Side-chain recognition in a minibinder against an AbiEii/AbiGii family toxin

The target is a nucleotidyl transferase of the AbiEii/AbiGii toxin family.

Target sequence: MEKLSEFIWHMKLERNQIQVLGGSAMVLRGLRLETADIDLYVPTEVCRQMVMTRVYCKMAVKDKPHVMWVVGGVIDARDTKHECDRVINGYPVQSLKSILELKLPLNREKDEKDIQVLREAIARE

Starting binder sequence: NEEEYKKIVEEARKEFDEIIKRYGLRVENNEVFVEAESPELKKALREVGEDFFKRLDKIIEEEKAKQ

Predicted starting complex, target first:
Amino acid sequence: MEKLSEFIWHMKLERNQIQVLGGSAMVLRGLRLETADIDLYVPTEVCRQMVMTRVYCKMAVKDKPHVMWVVGGVIDARDTKHECDRVINGYPVQSLKSILELKLPLNREKDEKDIQVLREAIARE
Amino acid sequence: NEEEYKKIVEEARKEFDEIIKRYGLRVENNEVFVEAESPELKKALREVGEDFFKRLDKIIEEEKAKQ
Repeated sequence: MEKLSEFIWHMKLERNQIQVLGGSAMVLRGLRLETADIDLYVPTEVCRQMVMTRVYCKMAVKDKPHVMWVVGGVIDARDTKHECDRVINGYPVQSLKSILELKLPLNREKDEKDIQVLREAIARE
Repeated sequence: NEEEYKKIVEEARKEFDEIIKRYGLRVENNEVFVEAESPELKKALREVGEDFFKRLDKIIEEEKAKQ
């Protein structure tokens, strides 16, 4: 999560301009110890600025409506907002149900543990 | 400072340009696209990203030390 503050710094953003999503949201919520990638919502203009740095690239997704995903190997940003229900360290943080909704369509083996943790946490809300 | 930041960005761009050439990434209107990923491409992108943020961390720590 140190890289998140560095991202905010170099892109000249305020923390409340973005949303922390997915595995990164789970870390902020105390449901995971660490995350390899930092998944974010950023405004469309920020996505464009990221690509213009030439340190980030666009993701082309086959068989789905084209969604602007900007990838730098560490930061995975998109310009579609998700439901947030808390602010942690100044960041809007994705709700548990919204995180689960984001992960389920991916159908990835690496997400199986996260999905179980999310379902259990949702049951306790 | 801005000059140090611009240098780090330029160095990261050079590394990224090498990835573009090596993997034949599509470039349209000065934008670089990843259409399919392999373990090798994922690793290469991560290495550039990790190095970039390592260099950013140095600048930020130096700015804090001046405060």

All structures and binding outcomes described here are computed predictions, not measurements.

1. The variant E31W/I59Y/I60M is strongly disfavored by the calculation relative to its parent, the starting design. In the parent, binder E31 lies against target V51 and forms a salt bridge with K58, while binder I59 and I60 cover target W9. Tryptophan cannot keep that ion pair, but no reliable complex is predicted, so the responsible mutation is unknown.

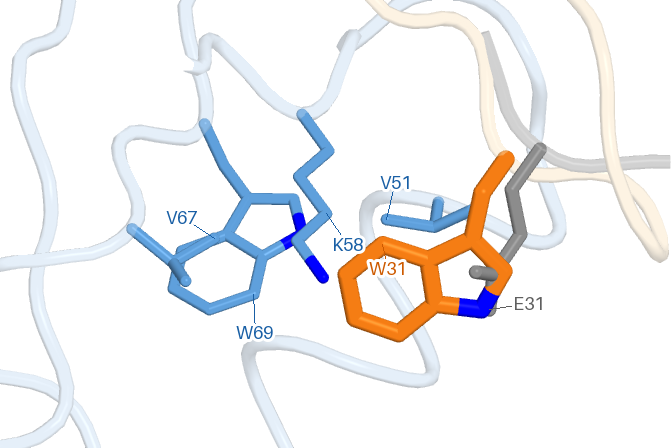
E31W beside target V51, K58, V67 and W69, with the old side chain gray, the new one orange and target residues blue. Each close-up shows one of several predicted models, with close polar atoms joined by dashes; the text follows the consensus of the predictions, so the two can differ.

2. E31L/V34L is disfavored. Binder L31 exchanges the salt bridge for packing along target K58, M59 and A60. Binder position 34 still touches target M59, but loses C57 and its backbone hydrogen bonds to K58 and A60. Weaker pairing between the binder and target strands may explain the result, though neither mutation is isolated.

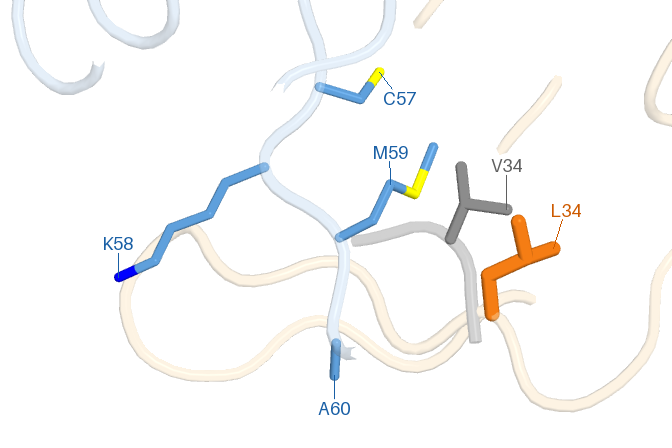
V34L with target C57, K58, M59 and A60.

3. The calculation strongly disfavors V32K/V34Y. Both parent valines sit on the binder strand, touch target C57 and hydrogen-bond to the target backbone. The variant has no dependable docked arrangement; a charge and a large ring plausibly fit poorly where the strands meet.

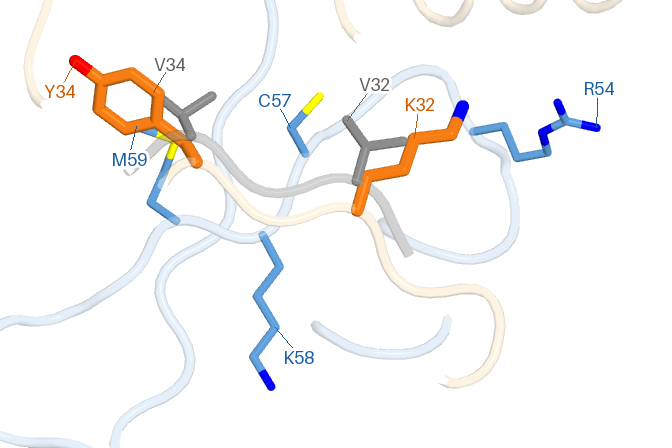
V32K and V34Y near target R54, C57, K58 and M59.

4. E35N/R46K/F53K is also heavily disfavored. In the parent's second helix, R46 pairs with target D37, and F53 nestles among target K3, E6, F7, V74 and I75. Binder E35, in a loop, touches target A60. The variant cannot be placed with confidence, but lysine seems an unlikely substitute for a ring in partly nonpolar surroundings.

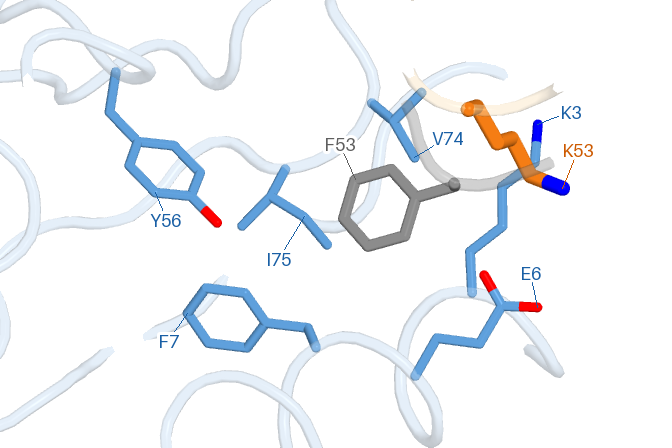
F53K among target K3, E6, F7, V74 and I75.

5. E31W/F33Y/V34D is disfavored by a wide margin. Parent E31 and F33 both contact target K58, and V34 rests on target C57 and M59. No trustworthy complex emerges. One likely cost is stripping water from an aspartate placed against those sulfur-containing side chains.

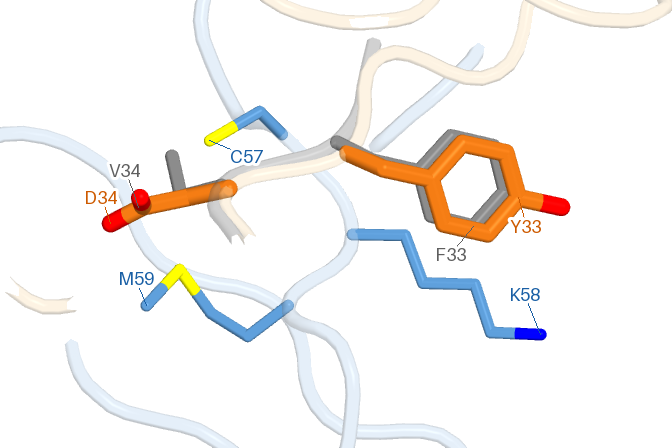
F33Y and V34D beside target C57, K58 and M59.

6. The calculation favors F16I/F33L/G49Q, which becomes the parent. Binder G49 only grazes target G72 and V74, whereas glutamine reaches from the second helix to pack against both and Y56, hydrogen-bonding to the backbone of G72, V74 and I75. Binder L33 keeps target K58 and adds A60, while I16 gives up most of the former ring's packing. An amide satisfying exposed backbone groups is an attractive explanation, although the three mutations are not separated.

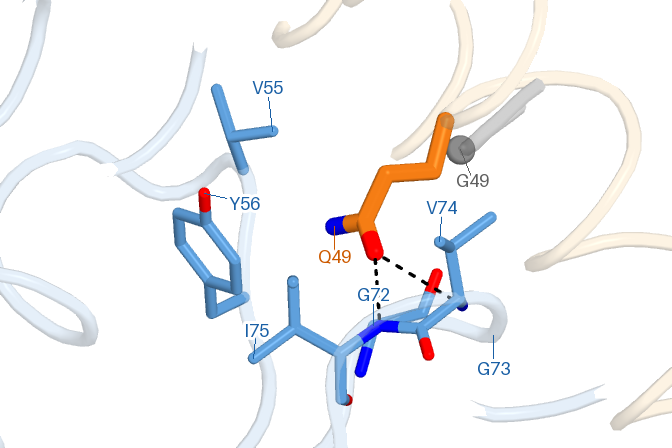
G49Q with target Y56, G72, V74 and I75.

7. Against the new parent, A12L/D57Q is disfavored. Binder L12 touches target V55, as alanine does, and binder Q57 stays against target E6 while removing a pairing of like charges. Elsewhere, binder R46 loses its hydrogen bond to the backbone of target A36. These contacts do not clearly explain the outcome.

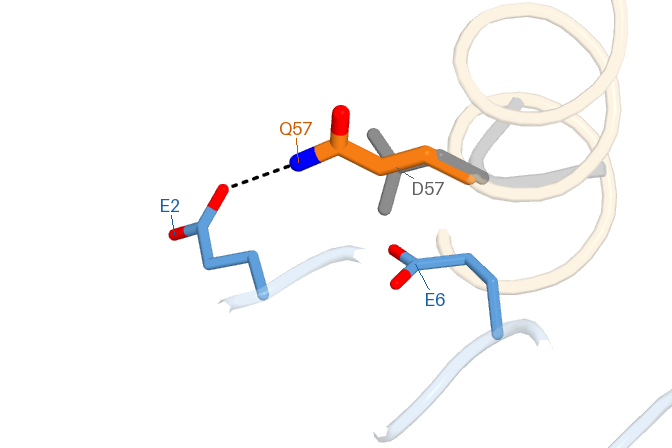
D57Q near target E2 and E6.

8. R13K/E37D/R46Q is disfavored by the calculation. Binder K13 remains against target R54 but lacks arginine's hydrogen bond to the T53 backbone. Binder Q46 loses the salt bridge to target D37 and the hydrogen bond to G73, while the binder's own position 37 stays peripheral. Both arginines may be useful because a guanidinium group can serve several polar partners.

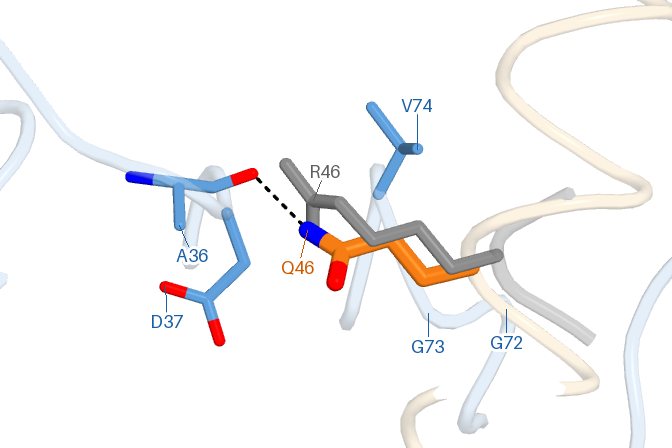
R46Q beside target A36, D37 and G73.

9. The calculation disfavors D17G/Q49N. Glycine removes the salt bridge from the binder's first helix to target R54 and may loosen that helix. The shorter amide of binder N49 bonds to the backbone of target V55 and G72 but no longer to V74 or I75. Either loss could matter.

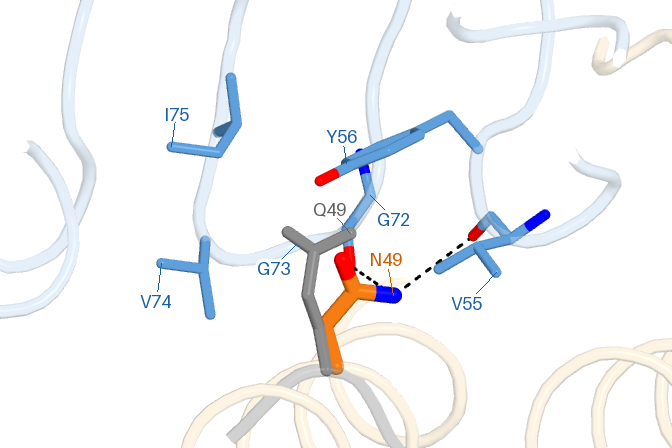
Q49N with target V55, G72, V74 and I75.

10. F53L/L56K is strongly disfavored. Of the target residues surrounding binder F53, leucine retains only V74. Binder K56 keeps target H10 but leaves E6, despite their opposite charges, and binder Y5 and I59 both lose target W9. The nonpolar cover over this target helix appears to loosen as a unit.

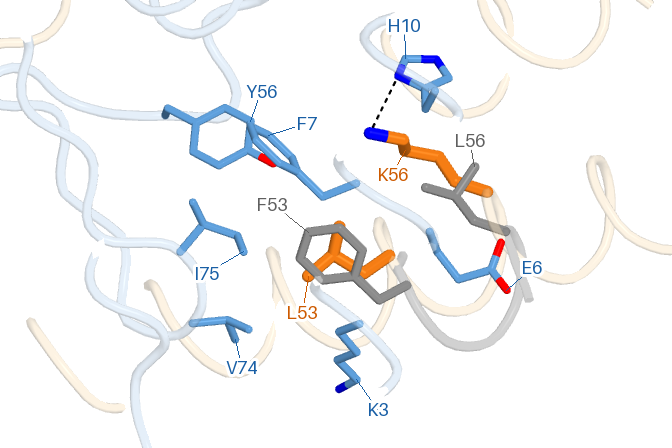
F53L and L56K among target K3, E6, F7, H10 and V74.

11. V34N/Q49D comes out heavily disfavored. Binder N34 loses its packing against target C57 and its backbone bond to A60. Binder D49 bonds to the backbone of target G73 and V74, giving up the bonds to G72 and I75. A carboxylate cannot donate hydrogen bonds to carbonyls as glutamine can, which may compound the loss of nonpolar surface at position 34.

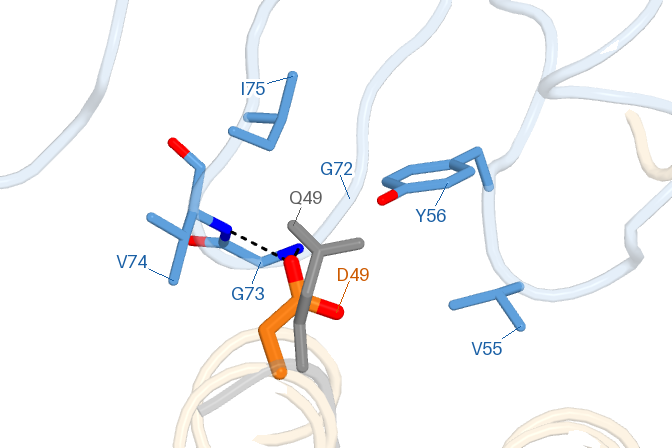
Q49D beside target G72, G73, V74 and I75.

12. The calculation strongly disfavors E31P/V34L. No reliable binding mode is predicted, so the new contacts are unknown. Proline removes the charge that pairs with target K58 and constrains the backbone just before the binder strand, which could disturb strand pairing whatever occupies position 34.

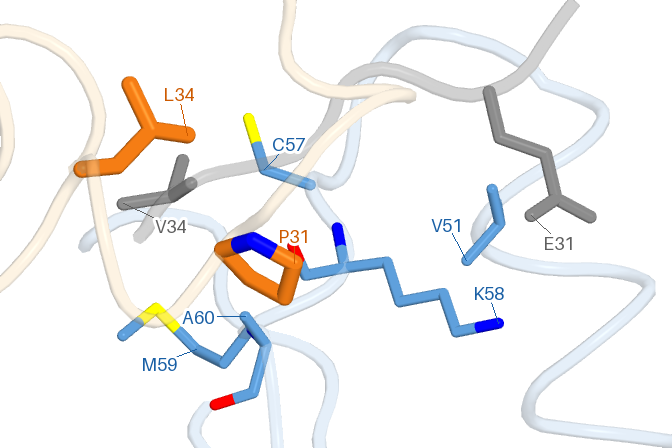
E31P and V34L, laid onto the parent's pose, with target V51, C57, K58 and M59.

13. Q49A/F53K is likewise disfavored by a large margin. Alanine removes the amide that bonds to the backbone of target G72, V74 and I75, and lysine replaces the neighboring aromatic anchor. The complex is too uncertain to interpret, but every variant so far that replaces binder F53 fares badly, always alongside other mutations.

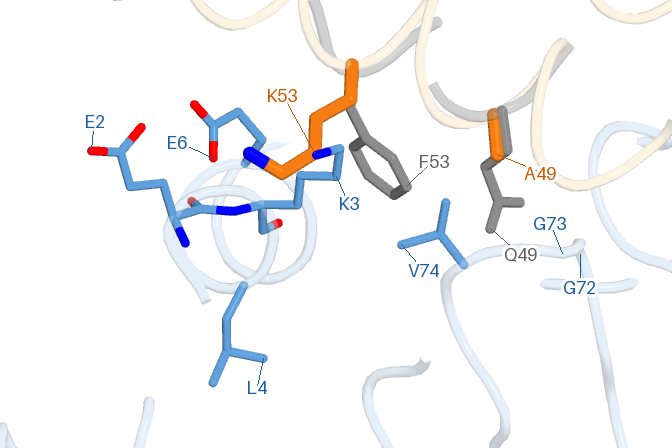
Q49A and F53K, laid onto the parent's pose, near target K3, E6, G72 and V74.

14. For A12P/E35D/F52V, the result is strongly unfavorable. Binder P12 only skims target V55, binder V52 keeps V55 but loses target H10, and binder D35 remains marginal. Binder Y5 also loses its packing with target W9 and its hydrogen bond to H10, consistent with proline distorting the first helix.

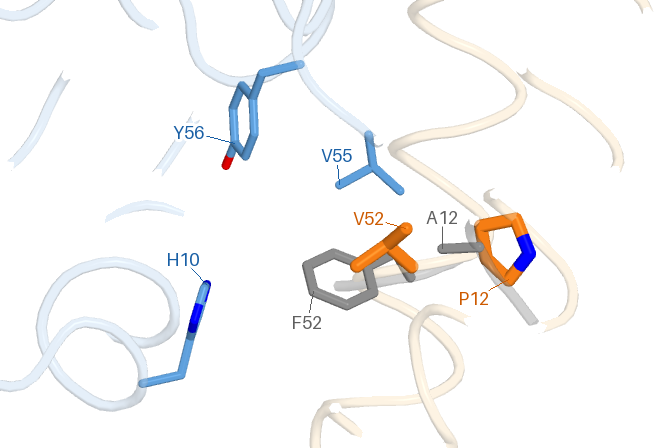
A12P and F52V with target H10, V55 and Y56.

15. Y5F/I16V/L45F is strongly disfavored by the calculation. Without its hydroxyl, binder residue 5 cannot hydrogen-bond to target H10, and it also leaves W9. Binder V16 makes only glancing contacts. Binder F45 gains packing against target C57, which apparently does not compensate, and its bulk may itself be a burden.

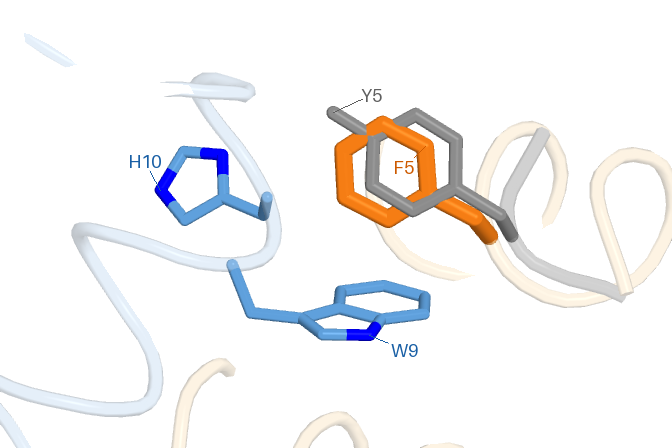
Y5F beside target W9 and H10.

16. V9L/V34L is favored and is carried forward. Binder L9 extends from the first helix onto target V55, which valine only brushes, while binder A12 and F52 relinquish that residue. Binder L34 keeps target C57 and M59 and the backbone bonds to K58 and A60. Leucine is thus tolerated here, suggesting that its earlier setbacks owe something to the accompanying mutations at binder E31.

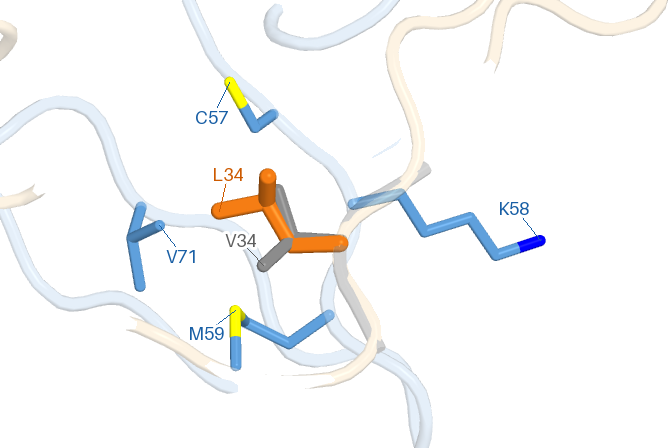
V34L with target C57, K58, M59 and V71.

The best design overall carries V9L/F16I/F33L/V34L/G49Q. The calculation strongly favors it over the starting design and predicts its interface with confidence.

Final binder sequence: NEEEYKKILEEARKEIDEIIKRYGLRVENNEVLLEAESPELKKALREVQEDFFKRLDKIIEEEKAKQ

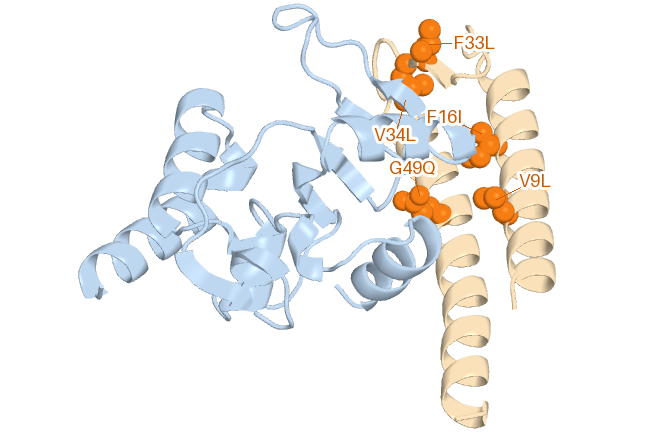
The final complex, with the target pale blue, the binder pale orange and side chains that differ from the start as orange spheres.

The predictions favor a binder that pairs a short strand with target residues 57 to 60, using aliphatic side chains: valine at binder position 32 and valine or leucine at 34. On the second helix, they favor R46 facing target D37, Q49 reaching the backbone of target V74 and I75, and an aromatic F53 between that segment and target F7. Nonpolar residues at binder positions 52, 56, 59 and 60 cover target E6, W9 and H10. On the first helix, the preferred design has Y5 bonding to target H10, L9 against target V55, and R13 and D17 engaging target T53 and R54.

Disfavored variants put charged or polar residues at binder positions 32 and 34, proline at 12 or 31, or shorter side chains at 49, or they replace Y5, E31, R46 or F53. Because every variant combines mutations, each preference at a single position remains an inference.